The target is a thioesterase from Pseudomonadota.

Target sequence: MARIKIALPEHLPFVTELMIYIEHINEGQHLDNARLLGLVAEARCRLLAELGFSQVDIGGAGIILADVAAQYRSEAFHGERLLCAMGIADLHRYGFDLVWQLTESSSGREVARGKHGVVTFDYAKREKAPVPDAFWQRWQTRFGMLSTS

Starting minibinder sequence: MRRWRRYEVDPIAFDIGDSFLFMPGNRRLEVNPLPDGRVEITAHDGPRVERQRVSPAEAARIVKRWLEES

This is the structural model for those sequences.
Amino acid sequence: MARIKIALPEHLPFVTELMIYIEHINEGQHLDNARLLGLVAEARCRLLAELGFSQVDIGGAGIILADVAAQYRSEAFHGERLLCAMGIADLHRYGFDLVWQLTESSSGREVARGKHGVVTFDYAKREKAPVPDAFWQRWQTRFGMLSTS
Amino acid sequence: MRRWRRYEVDPIAFDIGDSFLFMPGNRRLEVNPLPDGRVEITAHDGPRVERQRVSPAEAARIVKRWLEES
């Protein structure tokens, strides 16, 4: 049996709760996959805000998404509360992977997992930029050291 | 940017039972299992869209090649 599984890092230190409202539900009565990605984008915004940053400024550069991968494991339904856990992997000079996992809060059922390939970006110059030291410093202060290799 | 290289130390275990979305750059690959046991692969490359229904084994080869090329 052939399997594809998006690997999760050992630690996903940021957690936020997301509500599934009726507008997120597709005709099959469950959370729409595109809407699910929108909820993860909200969680990303909350993570950045907790560190004092935004999508356009993480300490001297912004971010853009260079790629996305998602694995949908189970359906989620109107009225459920999802926990979105996030962490960083594969940190390098010009970016990192933002890895995430959604679970249903009461049961622990995994709904989905995935990653956003992030490139740090100078919007004024329209070119990639190094990950700012300030981003690294605030991450470490809030969540502890990142594992790099 | 390193696409899958770091996670190749923890390689993606291939499981067609789940649905997947991959979007490296401006390309998109959707992988959806079907009730009859086949897998629907939809590939978007700019304006080009290709859709096929294949066995799980063939789907695994398509996805692996696609990720390696991305």

All structures and binding effects described here come from computation, not from experiment.

The first variant, A13W/D15Q/G25L, ranks far worse than the starting design, which remains the current lead. The original loop residues all make backbone hydrogen bonds: binder Ala13 to target Lys5, binder Asp15 to target Ile4, and binder Gly25 to target Ala66. The aspartate also forms a salt bridge with target Arg3. The variant cannot be placed reliably on the target. Added bulk or the lost charge could be responsible, but their effects cannot be separated.

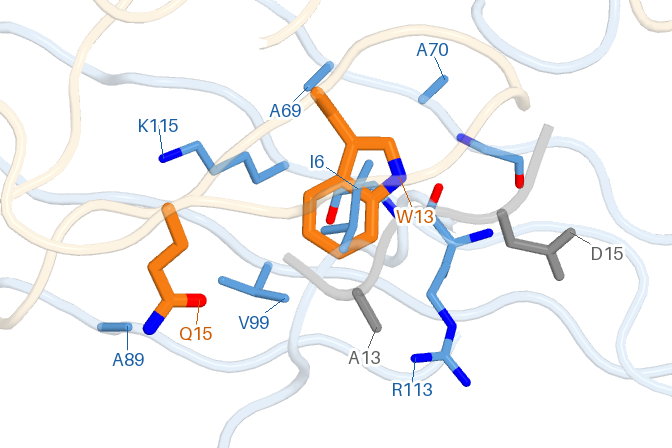
D15Q and A13W, laid onto the earlier pose near target Ile6, Ala69, Gln71 and Lys115, with old side chains in gray, new ones in orange and target residues in blue. Throughout, dashed lines are the polar contacts of just the one model drawn; the text counts only contacts that most of the models share.

On its own, D18W also ranks far worse. Binder Asp18 sits in the loop just before the second strand, where it hydrogen-bonds to target Gln71, forms a salt bridge with target Arg73 and rests against both. Tryptophan replaces a small carboxylate with a large, neutral ring, and no dependable binding arrangement emerges. This suggests that the polar patch needs the aspartate's charge, its compact shape or both.

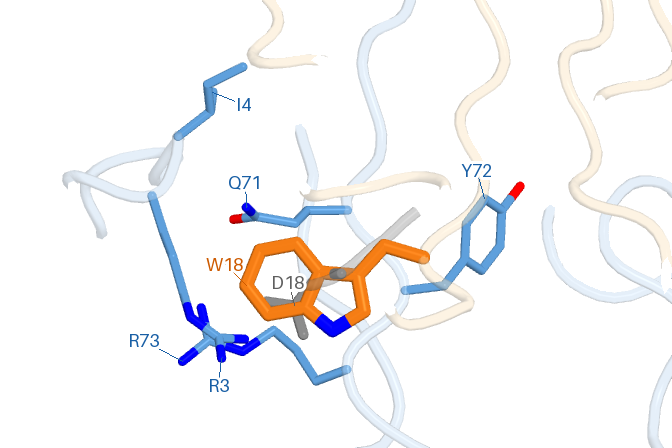
D18W beside target Gln71, Tyr72 and Arg73.

The combination I12F/F14Y/S19L ranks far below the current lead. In the binder's loop, Ile12 only grazes target Lys5 and Ile6, while binder Phe14 lies against target Ile4 and makes backbone hydrogen bonds to target Arg3 and Ile4. On the second strand, binder Ser19 pairs with the backbone of target Tyr72. Every substitution enlarges a side chain, so crowding is plausible, but the modelled complex is too uncertain to show where.

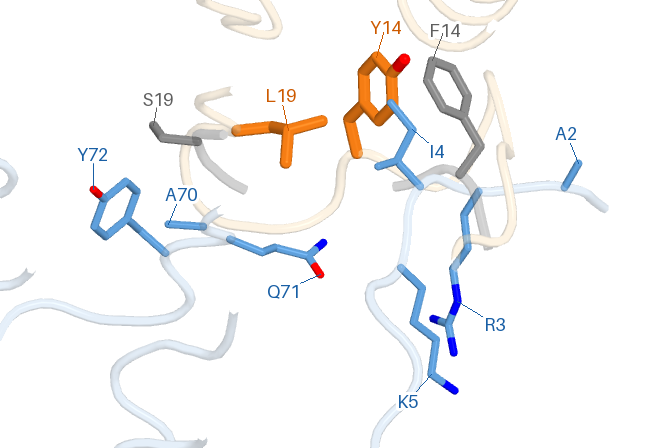
S19L and F14Y with target Arg3, Ile4, Gln71 and Tyr72.

With P11V/A13L/A60L, the design ranks much worse. Binder Pro11 originally brushes target Lys5, and Ala60 in the binder's helix just reaches target Ala2. Only binder Ala13 is firmly engaged, through packing and a backbone bond with target Lys5. The variant has no trustworthy pose. Removing proline may loosen the loop, or the leucines may fit poorly, but the contacts cannot settle this.

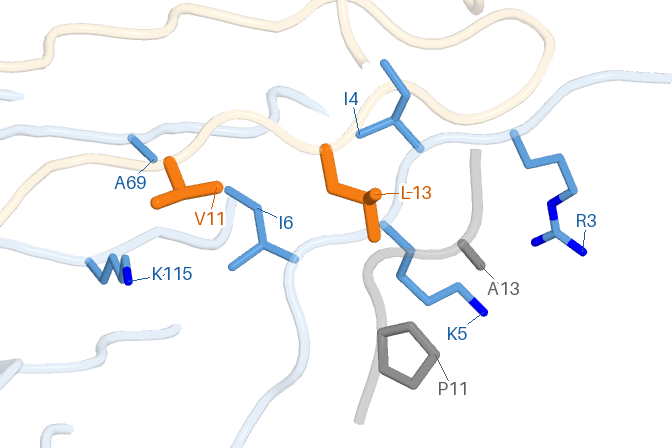
A13L and P11V, superimposed on the earlier pose near target Arg3, Ile4, Lys5 and Ile6.

The single substitution P24H ranks far better and becomes the current lead. On the binder's second strand, Pro24 hardly meets target Ala66 and Asp67, whereas histidine settles against that aspartate. The binder shifts, bringing its Trp4 onto target Val68 and giving up the backbone bond between its Gly25 and target Ala66. Histidine's polar ring is a reasonable neighbor for a carboxylate. Proline also fits poorly in most strands, so its removal may supply part of the benefit.

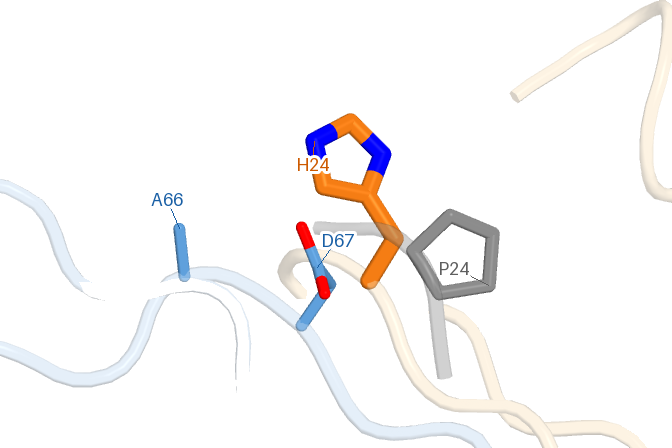
P24H next to target Ala66 and Asp67.

Built on this new lead, R2V/W4V/F22Y ranks far worse. Binder Trp4 had spread across target Asp67, Val68, Ala69 and Lys115, but valine only skims the aspartate. Binder position 2 loses its faint contact with target Asp90 and His92, while binder Tyr22 adds a hydrogen bond to target Asp67. The pose moves, and binder Arg3 loses its backbone hydrogen bond to target Lys115. Losing the broad tryptophan ring is a likely cost, although it is not tested alone.

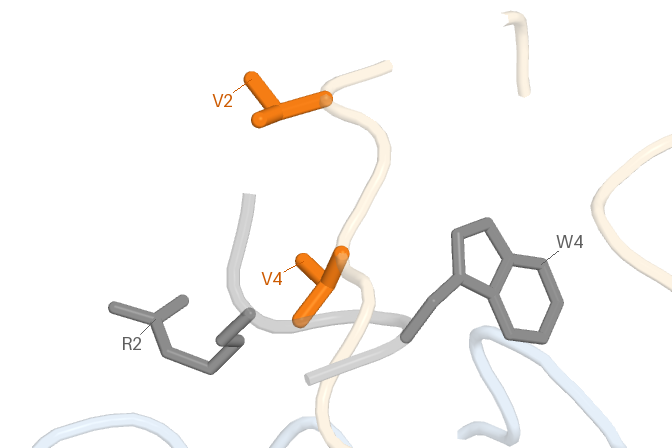
W4V and R2V, with the old binder laid onto the new pose and no target residue near enough to draw.

D18K ranks much worse than the current lead. The binder's new lysine still touches target Arg73, but the salt bridge is gone, as is the hydrogen bond to target Gln71. A positive side chain now lies beside a positive arginine. Together with the tryptophan result, this points to the loss of the aspartate's polar interactions as the shared problem, perhaps compounded here by repulsion.

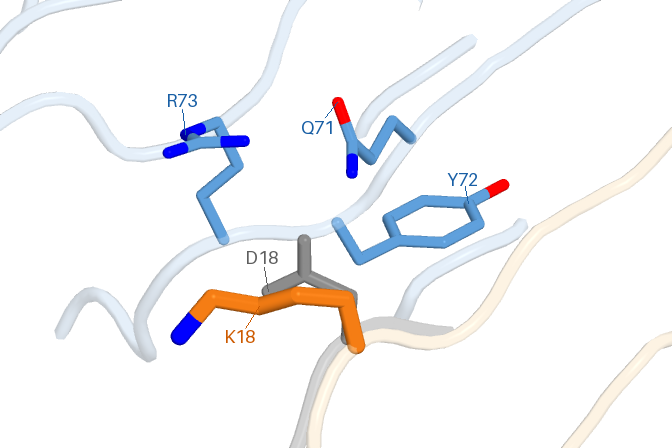
D18K alongside target Gln71, Tyr72 and Arg73.

The variant D10E/F20Y/F22Y ranks worse. Asp10, on the binder's first strand, had formed a salt bridge with target Arg3, and the longer glutamate holds no stable contact despite having the same charge. Binder Tyr20 keeps its packing and adds hydrogen bonds to target Gln71 and the backbone of target Ile4, while binder Tyr22 stays against target Ala69. Extra hydrogen bonds thus need not improve a design. The lost salt bridge, or the cost of taking hydroxyl groups out of water, may outweigh them.

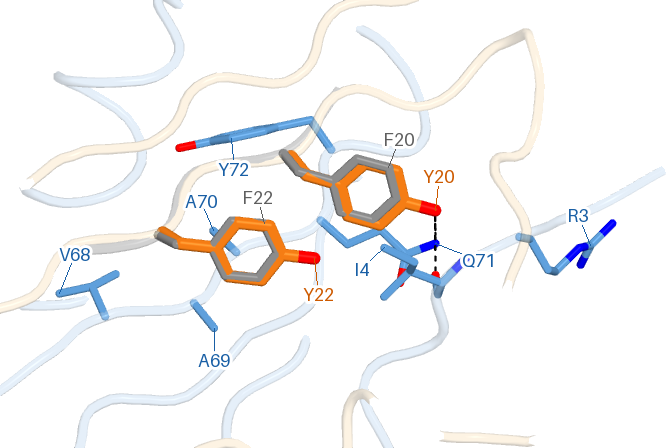
F20Y and F22Y among target Ile4, Ala69 and Gln71.

F20V alone ranks worse as well. From the second strand, binder Phe20 spans target Ile4 and Gln71, which lie far apart in sequence. Valine reaches only the isoleucine. New contacts appear elsewhere, including a backbone bond from binder Glu8 to target Lys5, but do not rescue the variant. The site seems to favor a nonpolar side chain large enough to cover both target strands.

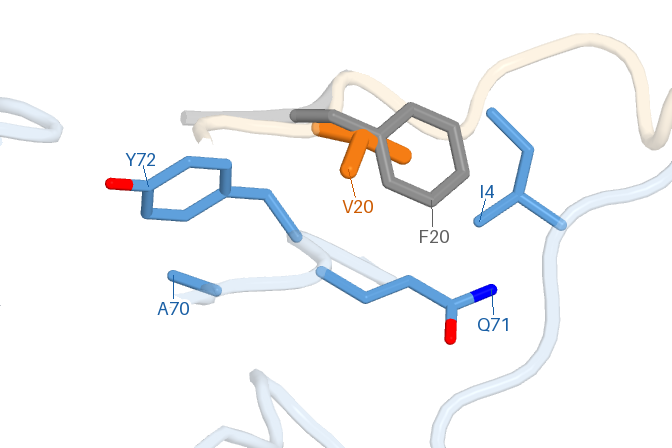
F20V with target Ile4, Ala70, Gln71 and Tyr72.

Y7P/M23E/H24F ranks worse than the current lead. Binder Tyr7 had touched target Ile6 and Ala69, and proline retains only the former. Binder Glu23 preserves the backbone bond and packing with target Val68, and binder Phe24 still leans on target Asp67. The pose shifts, and the bond from binder Arg3 to target Lys115 disappears. A proline in the first strand, a charge beside valine and a nonpolar ring beside aspartate are all possible liabilities.

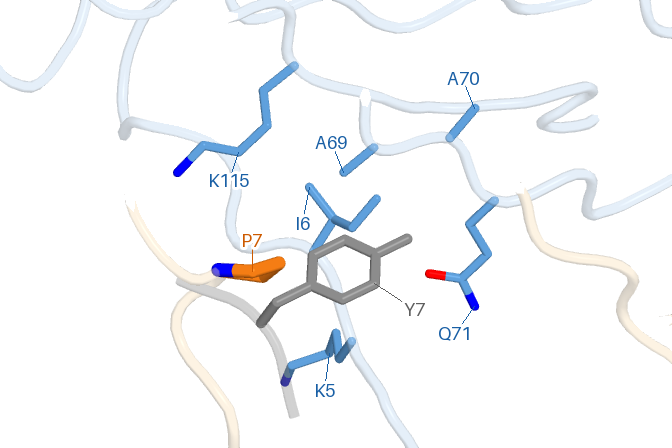
Y7P near target Lys5, Ile6 and Ala69.

After M23P, the ranking is far worse. Binder Met23 lies against target Val68 and pairs with it through the backbone, as neighboring strands do in a sheet. With proline there, the prediction finds no convincing placement. Proline lacks an amide hydrogen and restricts backbone geometry, so it probably disrupts this pairing.

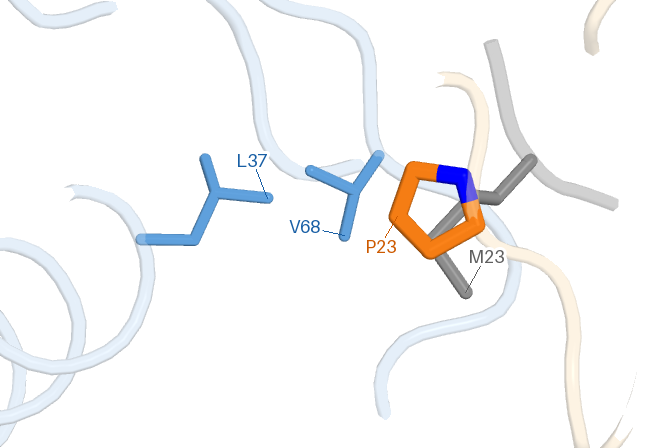
M23P with target Leu37 and Val68.

Y7V/F14E/M23I ranks far better and takes over as the current lead, carrying P24H with it. Binder Val7 gives up the tyrosine's packing and only grazes target Ile4, Lys5 and Ala69. Binder position 14 leaves target Ile4 for packing and a backbone bond with target Met1, while binder Ile23 keeps both interactions with target Val68.

Hydrogen bonds also appear from binder Arg6, Glu8 and Asp10 to the backbones of target Ala7, Lys5 and Arg3, respectively. Valine and isoleucine both favor strand conformations, and the gain may reflect better pairing along the target's N-terminal segment. No single substitution can be credited.

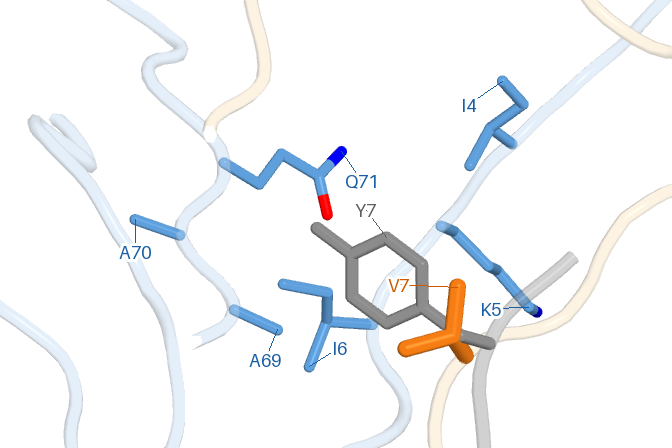
Y7V beside target Ile4, Lys5, Ile6 and Ala69.

Against that lead, R6W/V7E/I23H ranks far worse. The binder's loop residue Arg6 had hydrogen-bonded to target Ala7, rested on target Pro9 and formed a salt bridge with target Asp90. Tryptophan trades all this for contact with target Ile4. Binder Glu7 remains peripheral, and binder His23 keeps the backbone bond to target Val68 without the packing. Binder Arg3 also lets go of target Asp67 and Lys115. The lost arginine interactions offer a plausible explanation, though the substitutions are not tested separately.

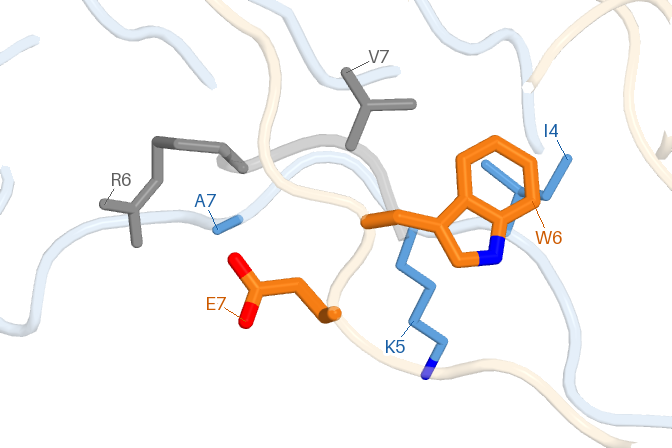
R6W and V7E near target Ile4, Lys5 and Ala7, with the old binder laid onto the new pose.

D18V drops the design far below the current lead. The binder adopts a different pose, in which its Val18 touches target Asp67 instead of target Gln71 and Arg73. Aromatic, positive and small nonpolar replacements have now each fared much worse on their own. None offers a carboxylate, which supports the idea that binder Asp18 helps hold the strand in position.

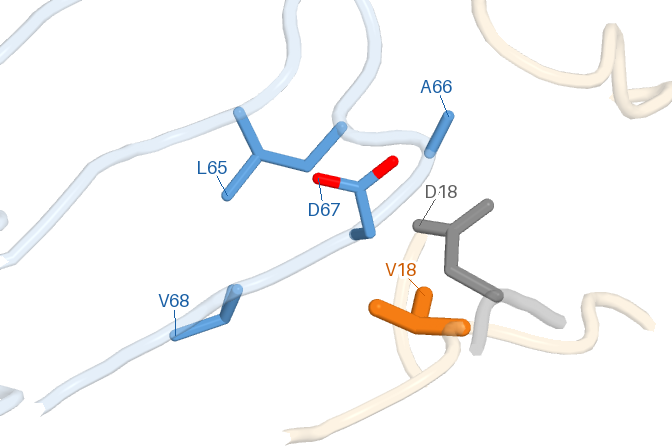
D18V near target Ala66, Asp67 and Val68, with the old binder superimposed on the new pose.

I23Q leaves the ranking essentially unchanged, so the current lead keeps isoleucine. The binder's glutamine no longer packs against target Val68, but the backbone hydrogen bond survives. Set beside the proline result, this suggests that strand pairing matters more at this position than a hydrophobic side chain does.

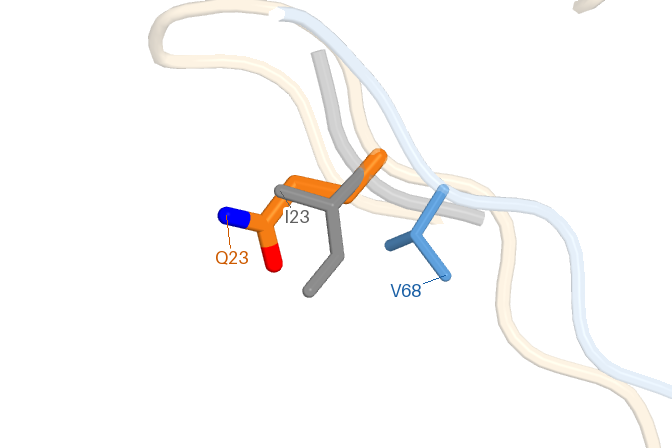
I23Q next to target Val68.

The variant A60V ranks about level with the current lead and is not kept. Ala60 in the binder's helix rests against target Ala2, whereas valine makes no lasting contact. Meanwhile, binder Glu8 gains packing against target Ala7. Either the small helix contact contributes little, or the two changes offset each other.

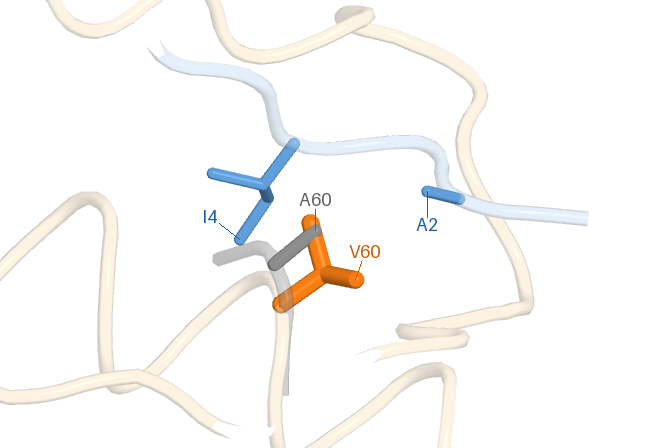
A60V with target Ala2 and Ile4.

E14D makes no appreciable difference to the ranking, and glutamate stays. Binder Glu14 lies against target Met1 and bonds to its backbone, while the shorter aspartate only brushes target Met1 and Arg3. Chain ends are often mobile, which may explain why this contact seems dispensable.

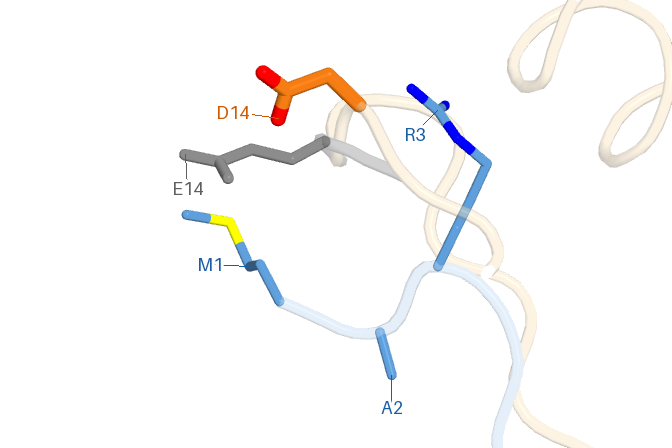
E14D beside target Met1, Ala2 and Arg3.

The best design overall carries Y7V/F14E/M23I/P24H. It ranks far better than the start, and its interface is predicted with confidence.

Final sequence: MRRWRRVEVDPIAEDIGDSFLFIHGNRRLEVNPLPDGRVEITAHDGPRVERQRVSPAEAARIVKRWLEES

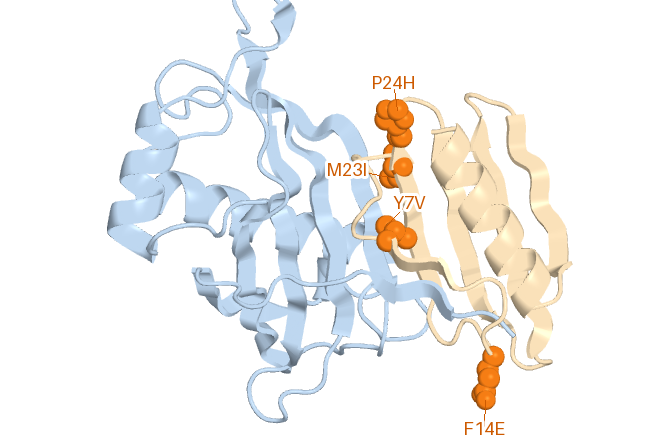
The whole final complex, with the target in pale blue, the binder in pale orange and the side chains that differ from the start as orange spheres.

The predictions favor a binder that pairs its backbone with two stretches of this target. Binder Ser19, Leu21 and Ile23 bond to target Tyr72, Ala70 and Val68, while the binder's first strand and flanking loops follow target Met1 through Ala7. The best design has no proline in either pairing strand, with valine at position 7 and histidine at position 24, the latter against target Asp67.

Among the binder's side chains, the clearest predicted preference is for aspartate at position 18, facing target Gln71 and Arg73. Phenylalanine suits binder position 20, where it bridges target Ile4 and Gln71. Combined substitutions give less direct support for keeping binder Trp4 across target Asp67 to Ala69 and Lys115, binder Arg6 against target Asp90, and binder Phe22 on target Ala69. There is more freedom at binder positions 14, 23 and 60, which accept aspartate, glutamine and valine, respectively.

The changes to avoid, by these predictions, are removing the binder's carboxylate at position 18, shrinking its Phe20 and putting proline at position 23 or 24. Adding several bulky residues in and around the binder's loop at positions 11 to 15 also looks risky, and new hydrogen bonds should not be expected to make up for lost packing or salt bridges.